Side-chain swaps in a minibinder against an SGNH hydrolase-type esterase

The target is an SGNH hydrolase-type esterase domain-containing protein from the Patescibacteria group.

Target sequence: MEIGIWGDSITYGAGDSEALGWVGRLRKSLETNDDVGVYNFGICGDTTDGLLKRFSVEADAIKPSVIVFAIGINDSKYPAGETENKISIEKYKQNMNALLKLARNYTDKIFIVGATKADEALIRESGTRFVNEMIQSYNDFLKEFSESEGLIYVDVFGALDINTDLDDGLHPNAQGYEKLFKEIRKFVK

Starting minibinder sequence: DEELIEEIEESIEEVKEMIKNGDDFADVLGEILFIFKLISFVENRKARRRLAKKLSGVLNYLAILEKRAQGEDDYDYGDFPDGFLDR

Predicted structure:
Amino acid sequence: MEIGIWGDSITYGAGDSEALGWVGRLRKSLETNDDVGVYNFGICGDTTDGLLKRFSVEADAIKPSVIVFAIGINDSKYPAGETENKISIEKYKQNMNALLKLARNYTDKIFIVGATKADEALIRESGTRFVNEMIQSYNDFLKEFSESEGLIYVDVFGALDINTDLDDGLHPNAQGYEKLFKEIRKFVK
Amino acid sequence: DEELIEEIEESIEEVKEMIKNGDDFADVLGEILFIFKLISFVENRKARRRLAKKLSGVLNYLAILEKRAQGEDDYDYGDFPDGFLDR
């Protein structure tokens, strides 16, 4: 069983002092022998536009029987000085549909992991903004999309305490990644 | 499979050298994606996993460098260890 996990810096595990993230913790939990492979395809800062450029090549390399998408928090952000999301909700919907079409060439076991909350008050030094109302709006689409497509949606929006579980106001710390792992493992096992 | 695996490992080292030399992002990315295609022909599952994980690490490093160079993203995604490209 090959489990491919695609996403951004939170999939990569940025901010984890243990250098595992939730994917590394899931890998340690599942790779008890050679029958299961867990692959971390998290790319820091990535959006669904970026993921579309690399997904098929990476998926062909491992031939996944389980696919997990954990992408969208960077799509929802407002770049410094911008009043528009980096990737509009309309484009995000198009991109998620395109990713699903590609993923279905490999497997029917497809999971969608929503985005976590950010500490909006802490994230301001560069002018780039993560807004929890927008993150939730993109997650609401993911939930509806997953339901309409017969996919499992993993809701992690409330999984983290923004006061104790973030390293830098965006990326989870080790405690945050442990909580995130525990939520996701209820579904991806 | 052994000859292909060795070729892939050499190609990954060449990409690391391209990054050290400051080669163009699009050229390096193109080489990384081509190496993923070569990995798809590796039959040995353990070797395929190891090579895919190694190449994903290089791709992530490249992505961080590109975002820093463009100034698009102000968040510290973390530094790679000193000597990451040297092993």

All structures here are modeled, and the effects on binding are estimates drawn from them that no experiment has tested.

The first mutant is p.Arg49Asn/p.Tyr75Ile. In the starting design, which serves as the initial template, Arg49 of helix 3 forms a salt bridge with target Glu2, while the loop residue Tyr75 lies against target Ile123, Phe130 and His171. Predicted affinity is essentially unchanged, and the template stays. Asn49 touches only target Tyr39 and Ile75 only target Leu170, so the original contacts appear dispensable.

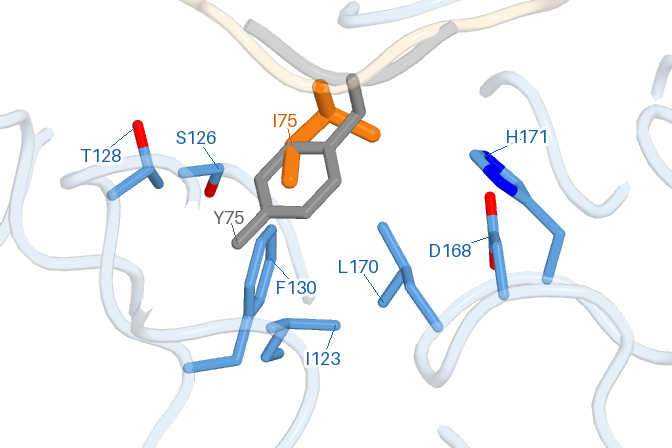
The p.Tyr75Ile swap near target Phe130, Leu170 and His171, with the old side chain gray, the new one orange and target residues blue. Each close-up shows one of several predicted models, with close polar atoms joined by dashes; only those that persist from model to model count as bonds in the text.

The swap p.Ile39Val shortens a helix 2 side chain that rests on target Ala61. The mutant is level with the template by the score and is set aside. Valine still reaches that alanine, which suggests that the extra carbon of isoleucine adds little.

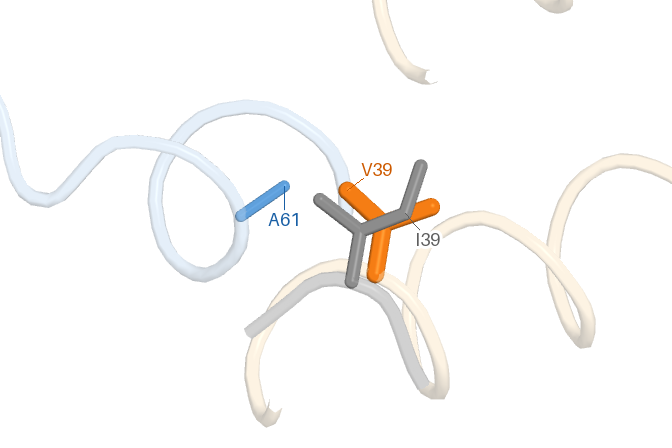
The p.Ile39Val swap beside target Ala61.

In p.Phe36Gln/p.Ile64Met, helix 2 gives up a ring seated against target Phe41, Val57 and Glu58, and helix 3 an isoleucine touching target Cys44. Predicted affinity falls sharply. The binder adopts a different pose, with Gln36 hydrogen-bonded to the backbone of target Asn40 and Met64 lacking a stable partner. Removing an aromatic anchor from a largely nonpolar patch is a likely cause, although the swaps are not tested separately.

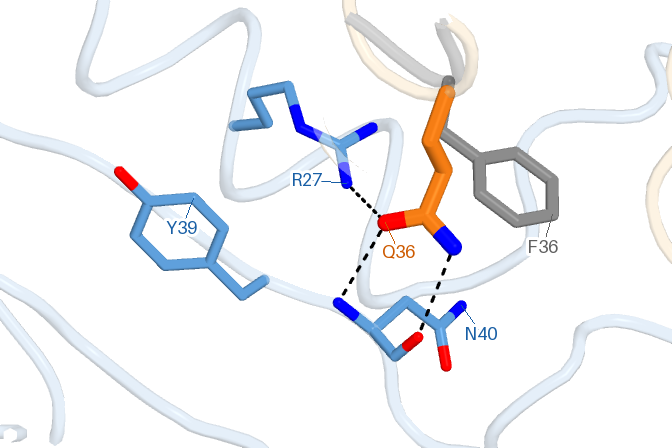
The p.Phe36Gln swap near target Arg27, Tyr39 and Asn40, with the old binder laid onto the new pose.

The swap p.Leu33Phe replaces a helix 2 leucine that contacts target Arg54 and Val57. It is predicted to boost binding, and this mutant becomes the template. Phe33 keeps both partners and also reaches target Lys53, while binder Phe36 gains contact with target Ala61. The broader ring probably covers more of the target helix, where the hydrocarbon stems of lysine and arginine offer nonpolar surface.

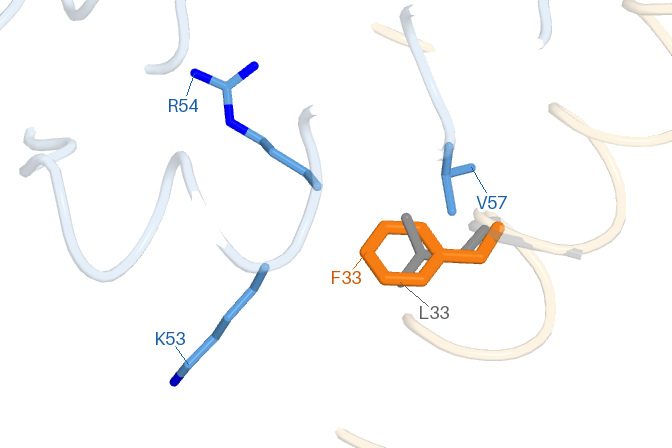
The p.Leu33Phe swap with target Lys53, Arg54 and Val57.

Both swaps in p.Arg49Lys/p.Asn60Gln lie on helix 3. In the current template, Arg49 pairs with target Glu31 but sits near the likewise positive target Arg27, and Asn60 touches target Tyr12, Ile43 and Cys44, bonding to the cysteine's backbone. Predicted affinity rises, and both swaps join Phe33 in the template. Lys49 keeps the salt bridge, avoids the close positive charge and bonds to the backbone of target Val36. The longer Gln60 hydrogen-bonds to the target backbone at Asn40 and Gly42 and to the Asn40 side chain. Reduced repulsion, better placed hydrogen bonds or both could explain the gain.

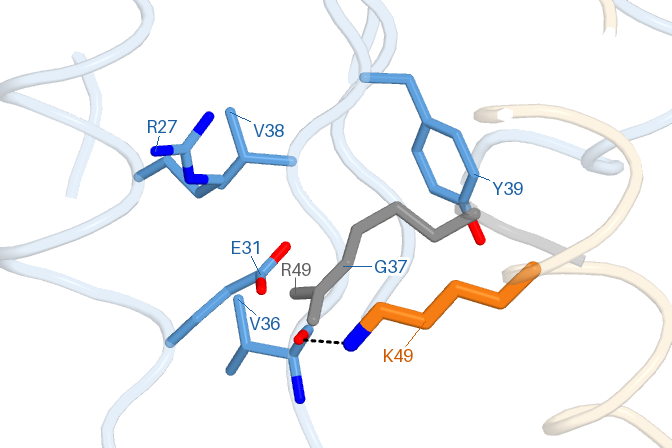
The p.Arg49Lys swap among target Arg27, Glu31, Val36 and Tyr39.

The mutant p.Ser40Ala/p.Leu59His alters Ser40 of helix 2, which touches target Asp60 and bonds through its backbone to target Lys63, and Leu59 of helix 3, which leans on target Ile43. No clear change in binding is predicted, so neither swap is kept. Ala40 and His59 preserve these contacts, as is reasonable for a backbone bond that needs no hydroxyl and a surface that a ring can also cover.

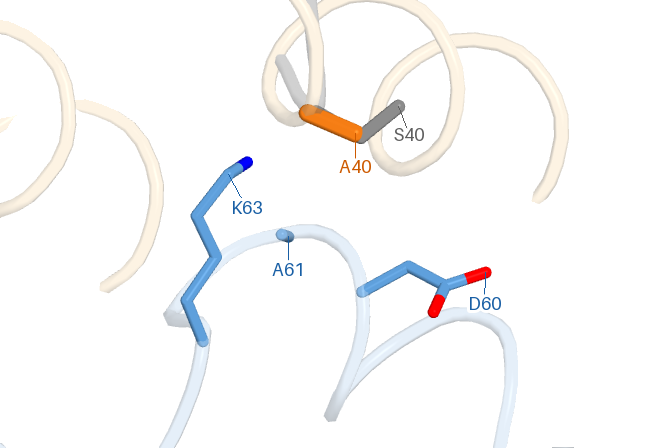
The p.Ser40Ala swap near target Asp60, Ala61 and Lys63.

With p.Ala52Tyr, a large ring replaces a helix 3 methyl group facing target Tyr39. The mutant is inferior by the score. Tyr52 adds contact with target Phe41 and a bond to the backbone of target Asn40, but binder Phe36 loses its hold on that phenylalanine. The tyrosine may crowd out an interaction worth more than those it creates.

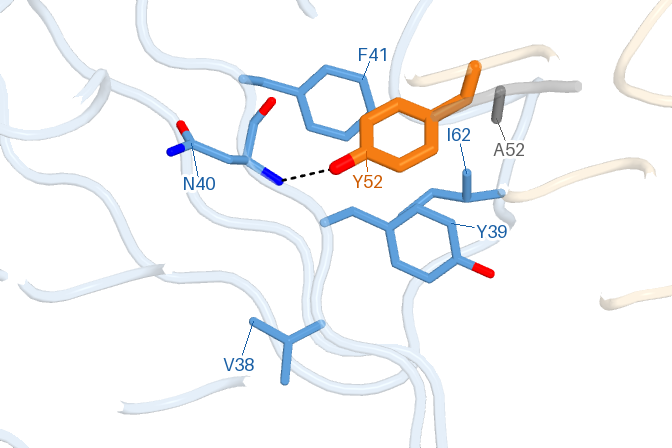
The p.Ala52Tyr swap with target Tyr39, Asn40 and Phe41.

The loop swap p.Asp74Trp removes an aspartate that lies against target Arg124 and Ser126 and bonds to the target backbone at Glu125 and Ser126. Predicted affinity holds steady, and the template is retained. Trp74 rests on target Ile123 and Ser126, while binder Tyr75 loses target Arg124 and Asp168. New nonpolar contact may roughly offset the lost hydrogen bonds, or this loop may contribute little.

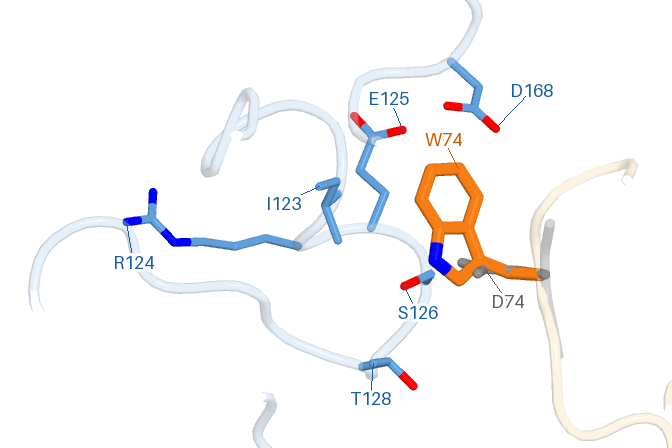
The p.Asp74Trp swap beside target Ile123, Arg124, Glu125 and Ser126.

In p.Gln60Ile/p.Glu72Gln, the glutamine bonded to target Asn40 and Gly42 changes along with a loop glutamate that only grazes target Ser126. The pair is predicted to diminish binding greatly. Ile60 meets target Tyr12 and Gly42, but its side chain cannot form hydrogen bonds, and Gln72 has no lasting contact. Binder Phe36, Ala52 and Ala63 also lose contacts. Since Glu72 was hardly engaged, the loss of polar bonding at position 60 is the likelier cause.

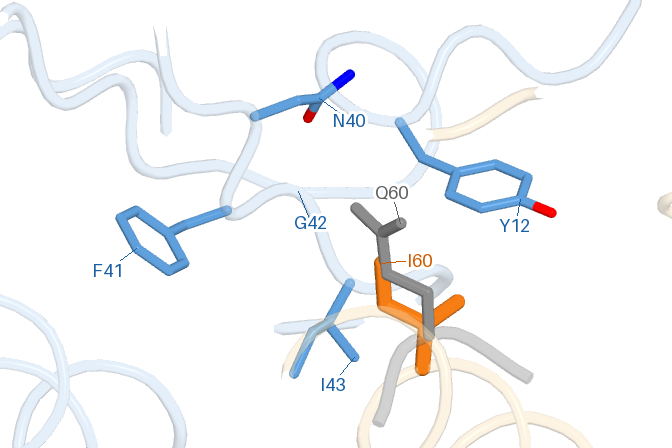
The p.Gln60Ile swap among target Tyr12, Asn40 and Gly42.

The mutant p.Ser40Ala/p.Asp73Ser revisits the serine next to target Asp60 and Lys63 and changes a loop aspartate with no regular target partner. By the score, it ties with the template, which stays. Ala40 again retains the serine's contacts and Ser73 remains unengaged, so neither original side chain seems necessary.

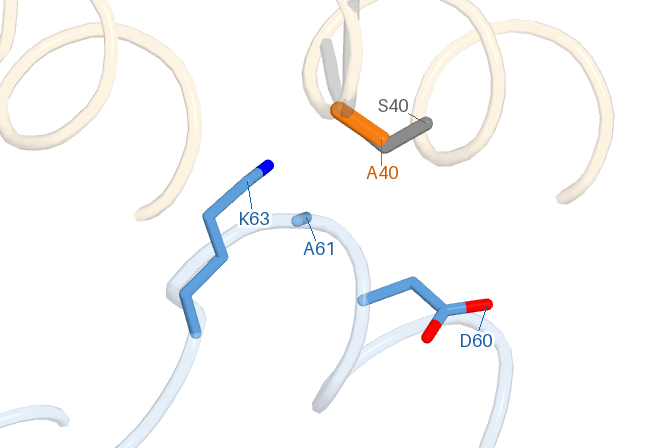
The p.Ser40Ala swap with target Asp60, Ala61 and Lys63.

The swap p.Lys53Ile takes from helix 3 a lysine that pairs with target Glu31, bonds to the backbone of target Val38 and touches target Tyr39. Predicted affinity scarcely moves, and the swap is dropped. Ile53 keeps only the tyrosine contact. The salt bridge may be expendable because binder Lys49 pairs with the same glutamate.

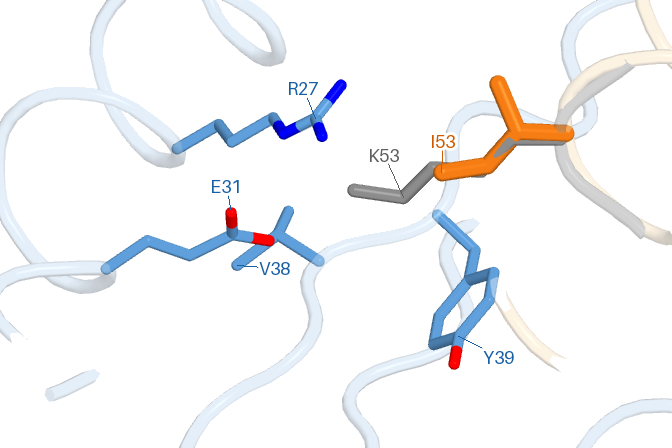
The p.Lys53Ile swap near target Glu31, Val38 and Tyr39.

In p.Lys46Asn/p.Leu59Thr, both on helix 3, the outgoing lysine brushes target Asp34 and the leucine covers target Ile43. The mutant is comparable to the template by the score and is not adopted. Asn46 is just as marginal, and the shorter Thr59 hardly reaches the isoleucine, suggesting that neither position bears much load.

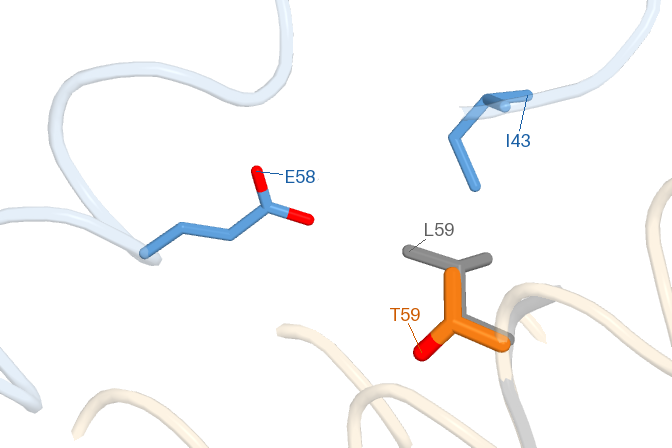
The p.Leu59Thr swap with target Ile43 and Glu58.

The mutant p.Ser56Val/p.Tyr75Lys changes a helix 3 serine that bonds to the backbone of target Asn40 and touches target Phe41, plus the loop tyrosine, now against target Arg124, Phe130, Asp168, Leu170 and His171. Binding is predicted to remain much the same, so the template stands. Val56 retains target Phe41, and Lys75 only target Asp168. The contacts do not explain why so much is shed at so little cost.

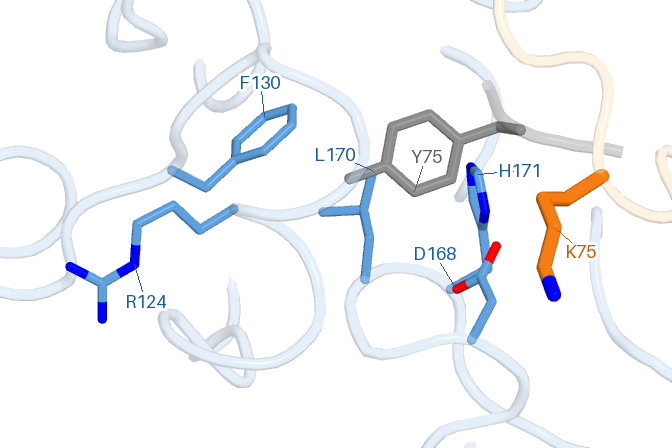
The p.Tyr75Lys swap among target Arg124, Phe130, Asp168 and His171.

The swap p.Gly78Val adds a side chain at a loop position with no consistent target contact. Predicted affinity shows no real change, and glycine stays. Val78 reaches target Tyr12, but binder Asp74 loses its bonds to the target backbone and Gln60 its bond to the side chain of target Asn40. Gains and losses may cancel.

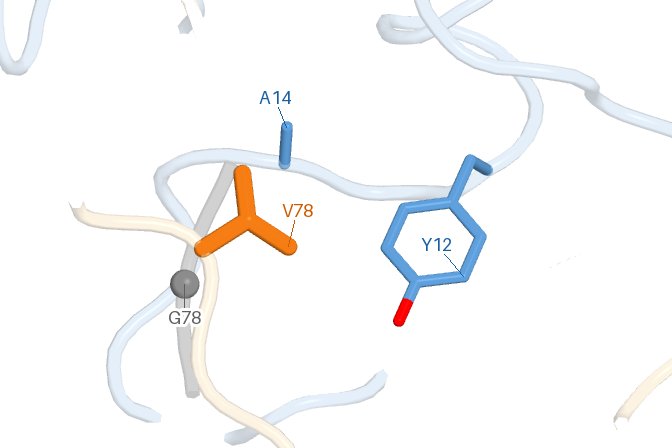
The p.Gly78Val swap beside target Tyr12 and Ala14.

With p.Arg48Asp/p.Asp74Asn, the charge is reversed at a helix 3 arginine touching target Ala61 near target Lys63, and removed from the aspartate bonded to target Glu125 and Ser126. Predicted affinity falls. Both new residues merely skim the target, binder Arg45 loses its salt bridge to target Glu2, and binder Phe36 parts from target Phe41. Because position 74 tolerates tryptophan, the charge reversal is the more probable cause, perhaps through its effect on Arg45.

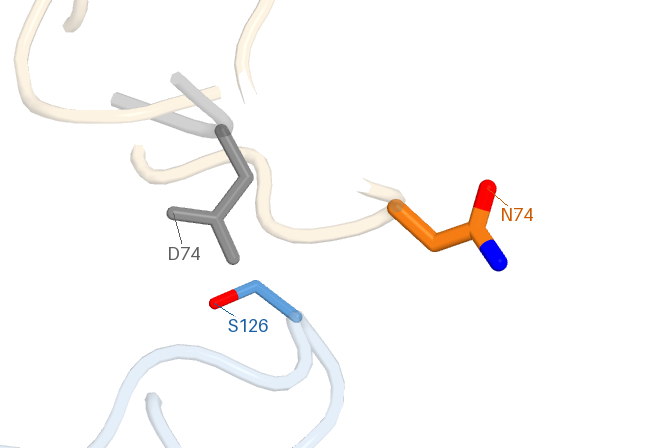
The p.Asp74Asn swap near target Ser126, with the old binder laid onto the new pose.

The mutant p.Ile39His/p.Arg48Tyr puts rings at two positions that both contact target Ala61. It is far inferior by the score. The pose shifts, with His39 scarcely meeting the alanine and Tyr48 touching target Glu2 and bonding to the backbone of target Ile62. Binder Phe33 loses target Lys53 and Arg54, and binder Phe36 loses target Phe41. One or both rings may fit poorly here and lever helix 2 out of place.

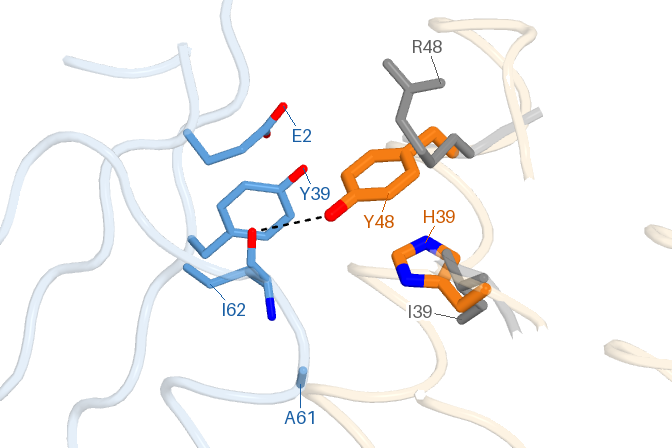
The p.Ile39His/p.Arg48Tyr swaps near target Glu2, Ala61 and Ile62, with the old binder laid onto the new pose.

The swap p.Asp82Glu lengthens a loop residue that has no persistent contact with the target. Its predicted effect on binding is negligible, and it is not retained. Glu82 is equally unengaged and carries the same charge, which probably accounts for the result.

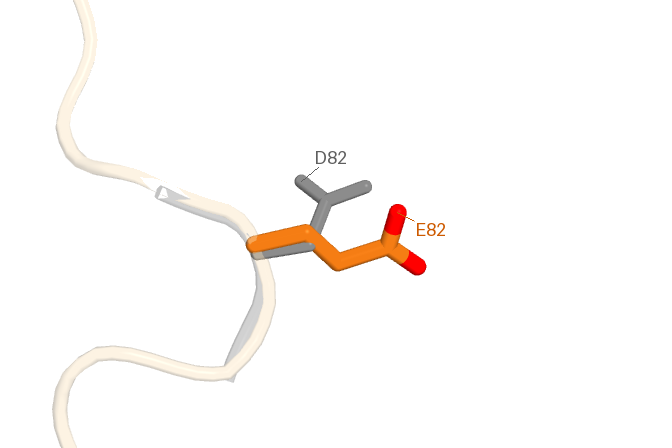
The p.Asp82Glu swap, with no target residue close enough to be drawn.

In p.Asp76Arg/p.Phe80Gln, the loop gives up an aspartate without a settled target partner and a phenylalanine lying against target Tyr12. Predicted affinity stays about where it was, as does the template. Neither new residue holds on to the target, so the Phe80 contact appears to be peripheral.

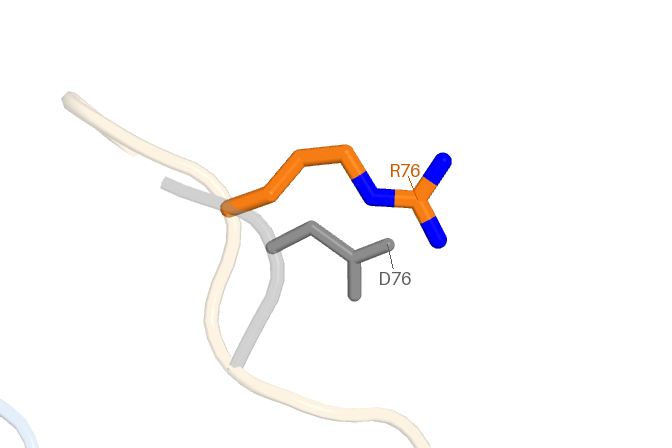
The p.Asp76Arg swap, with no target residue within drawing range.

The best design overall is p.Leu33Phe/p.Arg49Lys/p.Asn60Gln, which is far superior to the starting design by the score and has a confidently predicted interface.

Final sequence: DEELIEEIEESIEEVKEMIKNGDDFADVLGEIFFIFKLISFVENRKARKRLAKKLSGVLQYLAILEKRAQGEDDYDYGDFPDGFLDR

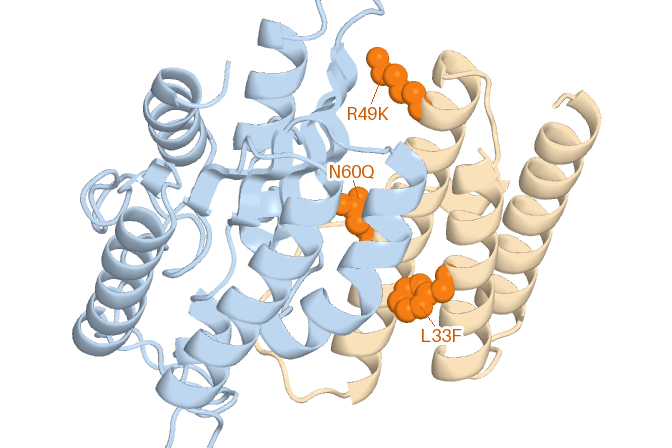
The final complex, with the target pale blue, the binder pale orange and the side chains that differ from the start as orange spheres.

The predictions favor a binder that holds this target through helices 2 and 3. On helix 2, they favor aromatic rings at position 33, against target Lys53, Arg54 and Val57, and at position 36, against target Phe41, Val57 and Glu58. Every mutant with lower predicted affinity loses the contact between binder position 36 and target Phe41. On helix 3, they favor glutamine at 60, able to hydrogen-bond to the target backbone at Asn40 and Gly42, together with lysine at 49, paired with target Glu31 and clear of target Arg27, although the separate contributions are unresolved.

The models also prefer a small residue at binder position 52, an aliphatic one at 39 and the original arginine at 48. They disfavor tyrosine at 52 and, on the less certain evidence of paired swaps, a polar residue at 36, a nonpolar one at 60, an acid at 48, and rings at 39 and 48 together. Binder positions 40, 46, 53, 56 and 59 and much of the terminal loop accept the swaps tried without predicted gain. Added contacts seem to help only when they leave the two helices seated.